# Molecular recognition of a DUF2945 domain by a nanobody

A proline in a short helical turn is the landmark of this site on the DUF2945 domain-containing protein from an Alphaproteobacteria bacterium. Beside it, strands offer hydrophobic side chains and exposed backbone. All structures and binding effects described here are computed estimates, which only experiments could confirm.

Target sequence: MAKSLHLHAPGTPVSWRWGSATAHGVIESVHTESITITSKGTQVTRHGKPHNPAYLIVQPHHAHKVLKLHSEVSETP

Starting nanobody: QVQLVESGGGLVQAGGSLTLSCVASGRTSSILIMGWFRQAPGKEREFVAAIILIVGSTNYADSVKGRFTISRDDAKNTVYLQMNSLKPEETAVYYCAAVTPSSSRSPASPYNYWGQGTQVTVSS

Computed backbone of the complex, before any changes:
């Protein structure tokens, strides 16, 4: 399946590969600059750009946020 | 900015049913996810169910899947939790919670608004 070229808006459900599994979440915010968060006590950085932004993602049943680039996610059908 | 008020809690026999309601007010258009959590005495608060408002898709904890249903009435800014086939171990305070966009980079939880909770007691 071809990766979407359209940027995702806040509230959009997305998925990404996590080992042999697929993880799911919801975009909270979109960042076209470098952004760093602390997740599970570890700092995670993504360098967002206008054409490949970083998404701050919420998983409804998890107590932490996830940070992924546009190129790392797919829109969940 | 967002206020959440739960209702519908009470005493119910094991195997029975109960519907919880959560009315949202304030800046409700900013809400991305509405969820239900529960906390029994001496235990950590645990996820029960959530609805992703823009698409209407739902998520459930494995322990409640098939028995609980989350739904919404957008006209009333209200989210419901229908609880069927209730078990005594589901006795807890049930909380409504909401995710809105936040500047927090080190959140304890992505849910940044919480209701006061409603007690559910399931007797044997």
């Amino acid at each position: 399946m071809a990766k979407s070229l359209h940027l995702h808006a806040p509230g959009t459900p997305v998925s990404w590969r996590w080992g042999s599994a697929t993880a799911h979440g919801v975009i909270e915010s979109v960042h076209t600059e470098s952004i760093t968060i602390t997740s599970k006590g570890t700092q995670v950085t993504r360098h967002g750009k206008p054409h490949n932004p970083a998404y701050l993602i919420v998983q409804p049943h998890h107590a932490h946020k996830v940070l992924k680039l546009h190129s790392e996610v797919s829109e969940t059908p | 900015q967002v206020q959440l008020v739960e209702s519908g809690g009470g005493l119910v026999q094991a195997g029975g049913s109960l519907t919880l309601s959560c009315v949202a007010s304030g800046r409700t258009s900013s809400i991305l996810i509405m969820g239900w959590f529960r906390q029994a005495p001496g235990k950590e608060r645990e996820f029960v169910a959530a609805i992703i408002l823009i698409v209407g898709s739902t998520n459930y904890a494995d322990s409640v899947k098939g028995r609980f249903t989350i739904s919404r009435d957008d006209a009333k800014n209200t989210v419901y939790l229908q609880m069927n086939s209730l078990k005594p171990e589901e006795t807890a305070v049930y909380y409504c919670a909401a995710v809105t966009p936040s500047s927090s980079r080190s959140p304890a939880s992505p849910y940044n608004y919480w209701g006061q909770g409603t007690q559910v007691t399931v007797s044997s």

Both chains are numbered sequentially, without an antibody numbering scheme. The target's landmark, Pro60, lies against the nanobody's Phe47, Asn59 and Tyr111. Each round mutates the reference, the best design so far, and a variant is carried forward only if it improves on that design.

## The binding loops and their footprint

Round 1 combines P101Y+S106N+P110W in CDR3, and predicted binding is greatly reduced. In the reference, Pro101 grazes the target's Glu28, Ser106 hydrogen-bonds to its Thr38, and Pro110 rests on its Val58, Ala63 and Lys65. The variant has no reliable placement. Tryptophan may be too bulky for the proline's seat, but the three mutations cannot be separated.

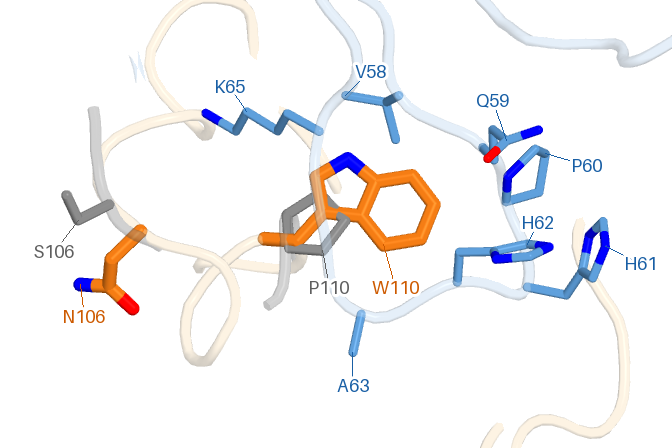
P110W and S106N near target Val58, Ala63 and Lys65, with the variant laid onto the earlier pose (old side chains gray, new ones orange, target residues blue). Only one of the repeated predictions is pictured each time, with dashes for its possible hydrogen bonds; only those that persist from model to model count as bonds in the text.

With L32V+I54N+S106L in round 2, the modelled interaction gets much weaker. Leu32 of CDR1 had leaned on target Glu28, and Ile54 of CDR2 on target Gly11. Valine has less reach, asparagine is polar, and leucine lacks the hydroxyl of Ser106. No dependable pose emerges to show which matters.

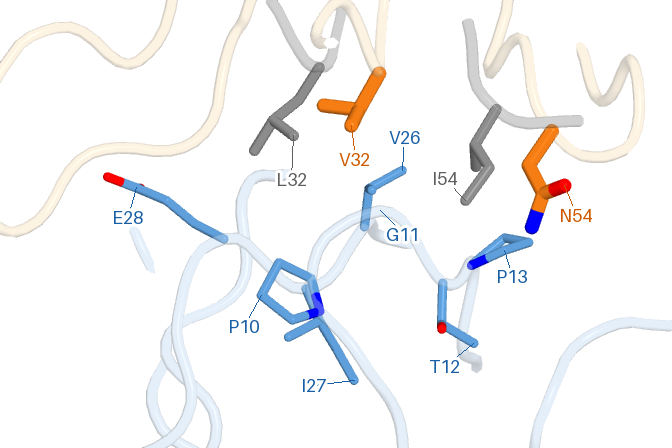
L32V and I54N near target Gly11, Val26 and Glu28.

Round 3 tests T100V+R105G in CDR3, which the calculation disfavors. Thr100 only skims target Glu28, whereas Arg105 covers target Ile35 and Ile37 and pairs backbone to backbone with Thr38. Glycine removes that cover and adds flexibility, a plausible cost, although the new pose is uncertain.

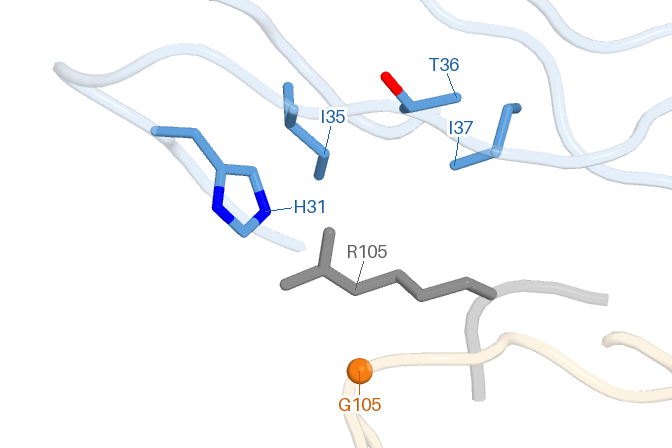
R105G near target Ile35 and Ile37, with the variant laid onto the earlier pose.

I54E+N59L+P101R, in round 4, is predicted to diminish binding. Charges replace Ile54, beside target Gly11, and Pro101, near target Glu28, while CDR2's Asn59 becomes leucine at target Pro60. Arginine might be expected to complement the glutamate, but no settled complex supports such a pairing.

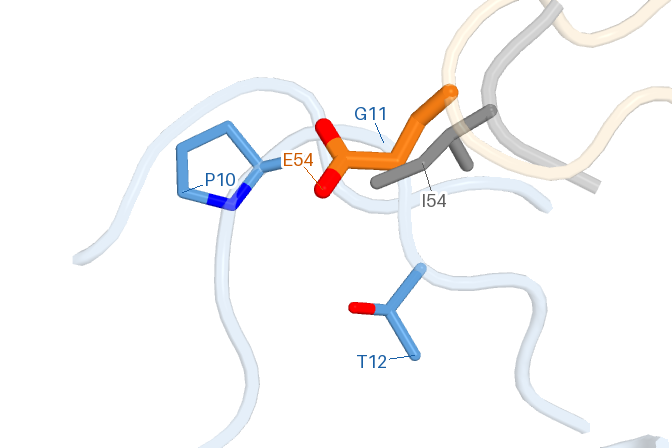
I54E near target Pro10, Gly11 and Thr12.

## The strand at Thr38

Round 5 brings R105M+P107L to CDR3, and predicted binding is essentially unchanged. Met105 retains target Ile35 but loses Ile37 and the backbone bond to Thr38. Leu107 touches target Thr38 where the proline touched Lys65, and the binder's Leu32 gains target Pro10. Gains may offset losses, and the starting design remains the reference.

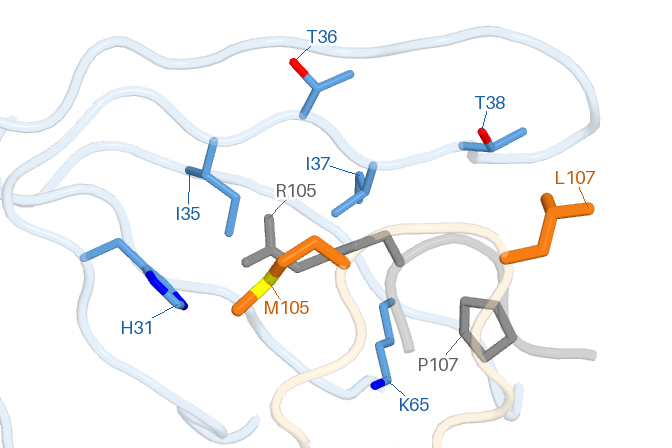
R105M and P107L near target Ile35, Ile37, Thr38 and Lys65.

## The backbone at Gly11

In round 6, I52V+I54T in CDR2 is predicted to boost binding. Val52 meets target Val26 as the isoleucine did. Thr54 stays against target Gly11 and adds a hydrogen bond to its backbone. Glycine leaves its main chain accessible, so a short, branched side chain with a hydroxyl plausibly suits it, though neither mutation is tested alone. This variant becomes the reference.

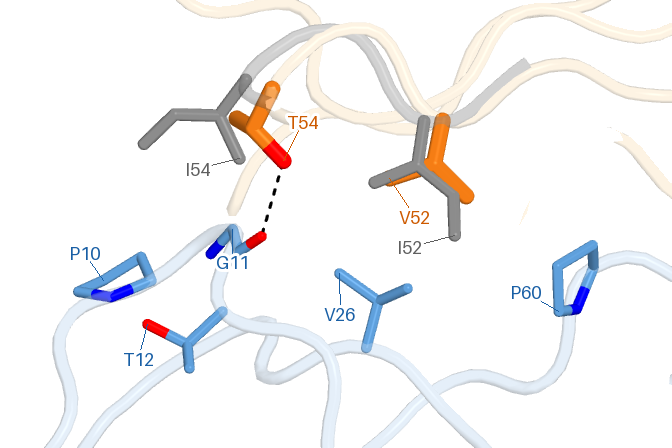
I52V and I54T near target Gly11 and Val26.

## The surface around Ala63 and Lys65

T100V+A108G, the CDR3 pair of round 7, leaves the modelled interaction about as strong as before. Positions 100 and 108 still only brush target Glu28 and Ala63, respectively. Pro101 settles against Glu28 and Pro107 shifts from target Lys65 to Thr38, while Arg105 loses its backbone bond. The reference stands.

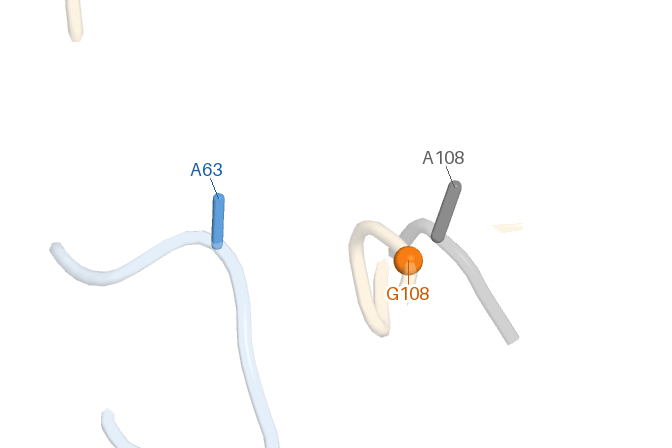
A108G beside target Ala63.

Round 8 introduces P107A+S109N in CDR3, and predicted binding is improved. Pro107 had simply rested on target Lys65. Ala107 forms backbone hydrogen bonds with both Thr38 and Lys65 of the target and touches its Ser39. Unlike proline, alanine has an amide hydrogen to donate, which may explain the gain, since Asn109 stays as marginal to target Ala63 as the serine was. Both mutations enter the reference.

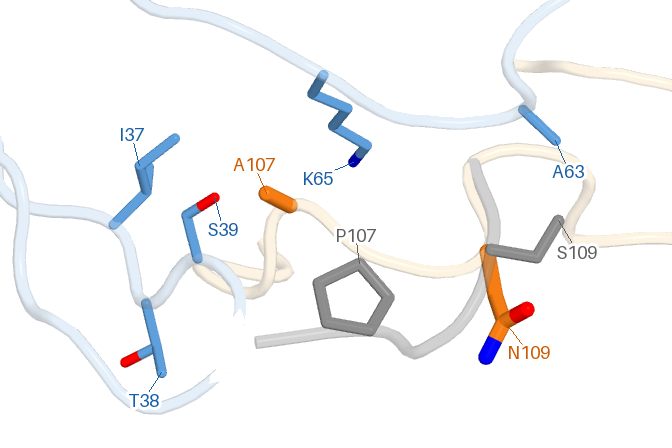
P107A and S109N near target Thr38, Ser39, Ala63 and Lys65, with the old binder laid onto the new pose.

The calculation strongly disfavors round 9's P110L+Y111F, also in CDR3. Pro110 had nestled among target Val58, Ala63, His64 and Lys65, and Tyr111 had hydrogen-bonded to the backbone of target Pro60. Leucine gives up the rigid ring and phenylalanine the hydroxyl. Either loss could matter, and the variant cannot be placed with confidence.

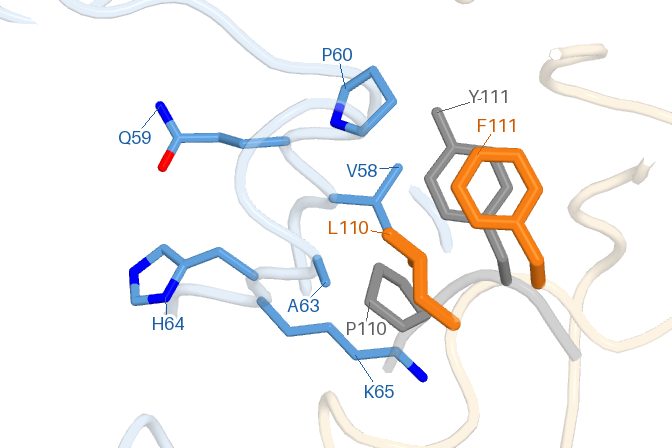
P110L and Y111F near target Val58, Pro60 and Ala63.

## The region of Glu28

For S102F+N109M, two CDR3 mutations in round 10, the modelled interaction gets weaker. Phe102 keeps the serine's main-chain hydrogen bond to target Glu28 and adds contact with Ser29. Met109, replacing a peripheral asparagine, gains a backbone bond to target Ala63. These contacts do not explain the decline.

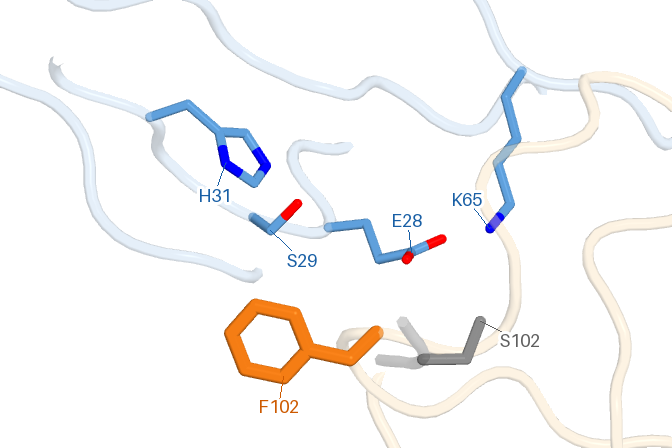
S102F near target Glu28 and Ser29.

Round 11 makes P101L+S102Y in the same loop, and predicted binding is sharply reduced. Leu101 reaches target Pro10, and Tyr102 trades the bond to target Glu28 for contact with Ser29. The binder's Ser103 gains hydrogen bonds to target Glu28 and Lys65, but Arg105 and Ala107 both lose their backbone bonds to Thr38, and Ala107 leaves Ser39. Bulk here may pull the loop off that strand.

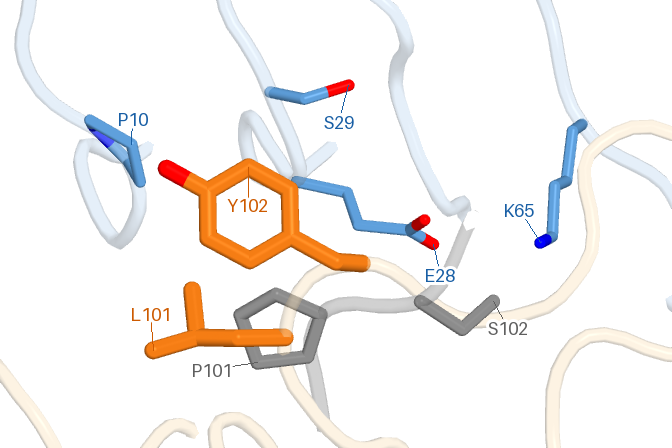
P101L and S102Y near target Pro10, Glu28 and Ser29.

## From Pro60 across to Val26

A107M+Y111R, tried in CDR3 in round 12, is predicted to diminish binding greatly. Methionine may crowd the spot where Ala107 bonds to target Thr38 and Lys65. Arginine puts a flexible charge where Tyr111 bonds to target Pro60. Without a credible pose, both explanations are tentative.

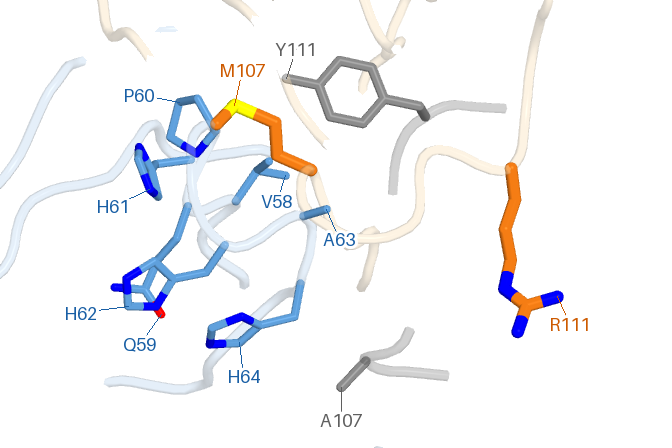
A107M and Y111R near target Pro60, Ala63 and His64, with the variant laid onto the earlier pose.

Round 13 applies V52I+T100V+S106N, and the modelled interaction gets stronger. The restored Ile52 of CDR2 still meets target Val26. In CDR3, position 100 remains at the fringe of target Glu28. Ser106 was by now only grazing target Thr38 and Lys65, and asparagine does likewise. The gains appear nearby, as Leu32 reaches Val26 and Pro101 closes on Glu28, suggesting a snugger overall fit. All three mutations join the reference, so Val100 and Asn106, both seen in rejected variants, are evidently tolerable in this setting.

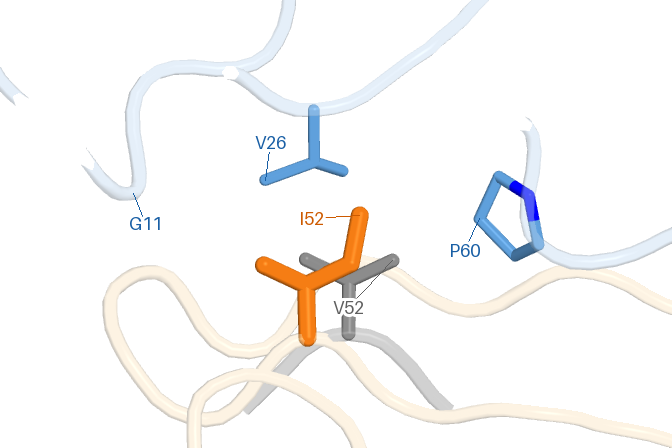
V52I near target Gly11, Val26 and Pro60.

## The span of CDR3 along the target

S30N+S102D+R105G, in round 14, is heavily disfavored by the calculation. Ser30 of CDR1 has no lasting target contact to lose. Aspartate at 102 brings a like charge toward target Glu28, and glycine at 105 again strips the cover from target Ile35 and Ile37. Both are plausible penalties, but the binding mode is unresolved.

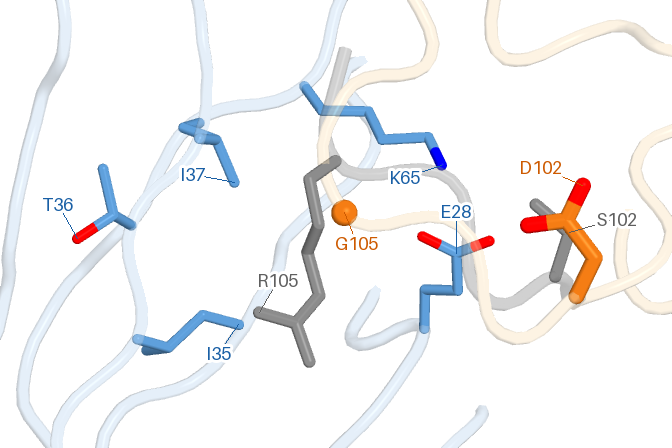
S102D and R105G near target Glu28, Ile35 and Ile37, with the variant laid onto the earlier pose.

With S102K+P110H in round 15, predicted binding is much reduced. Despite its complementary charge, Lys102 loses the main-chain bond to target Glu28 and scarcely reaches it. His110 hydrogen-bonds to the backbone of target Gln59, His62 and Ala63 but gives up the proline's contact with His64, and Tyr111 slips off Ala63. The new bonds apparently cannot make up for the disturbed fit.

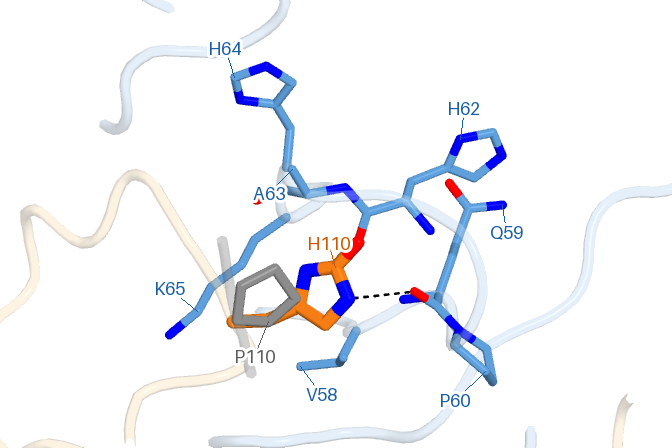
P110H near target Val58, Gln59, His62, Ala63 and His64.

Round 16 tests A108D+Y111K, and the modelled interaction gets far weaker. Ala108 had lightly touched target Ala63 and His64, while Tyr111 lay against Ala63 and bonded to Pro60. Two charges at this largely uncharged patch may be hard to accommodate, though no trustworthy pose is available to check.

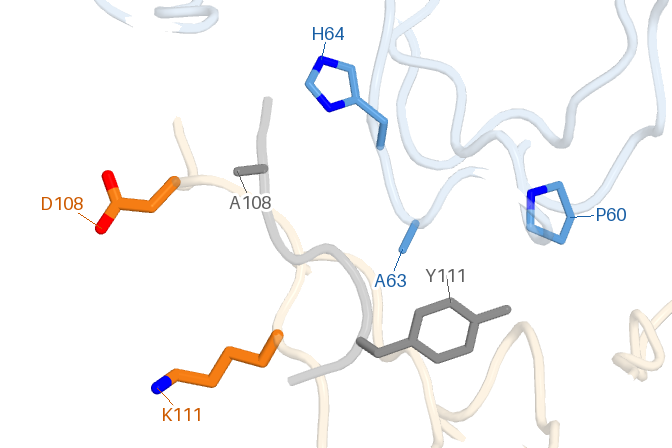
A108D and Y111K near target Pro60, Ala63 and His64, with the variant laid onto the earlier pose.

## The assembled interface

The best design is that of round 13, which differs from the start by I54T+T100V+S106N+P107A+S109N. Its predicted binding is greatly improved over the start, and its interface is modelled with moderate confidence.

Final nanobody: QVQLVESGGGLVQAGGSLTLSCVASGRTSSILIMGWFRQAPGKEREFVAAIILTVGSTNYADSVKGRFTISRDDAKNTVYLQMNSLKPEETAVYYCAAVVPSSSRNAANPYNYWGQGTQVTVSS

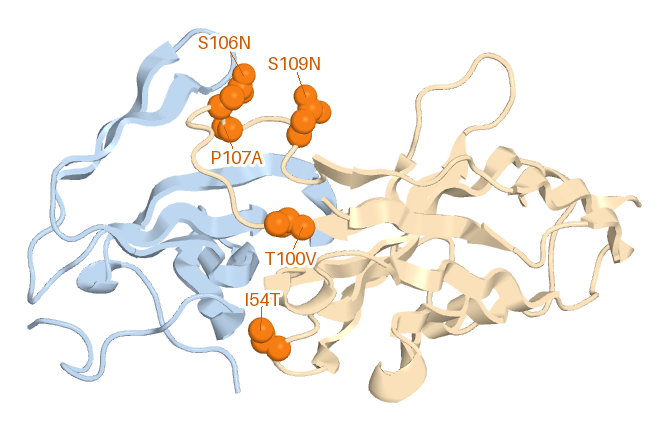
The whole final complex, with the target pale blue, the binder pale orange and the side chains that differ from the start as orange spheres.

The predictions favor hydrophobic cover for target Val26, Val58 and Pro60, supplied by the binder's Leu32, Ile33, Phe47, Ile52 and Val99. They also favor residues that can reach the target's backbone: threonine at 54 for Gly11, a small non-proline residue such as alanine at 107 for Thr38 and Lys65, and tyrosine at 111 for Pro60. Compact proline suits position 110, serine suits 102 beside target Glu28, and a long side chain at 105 shields target Ile35.

The calculations argue against bulky or charged residues at 101 and 102, glycine at 105, and replacing Pro110 or Tyr111, although each was tested only alongside other mutations. Extra contacts alone are a poor guide, and the favored designs keep CDR3 paired with the backbone of target Thr38.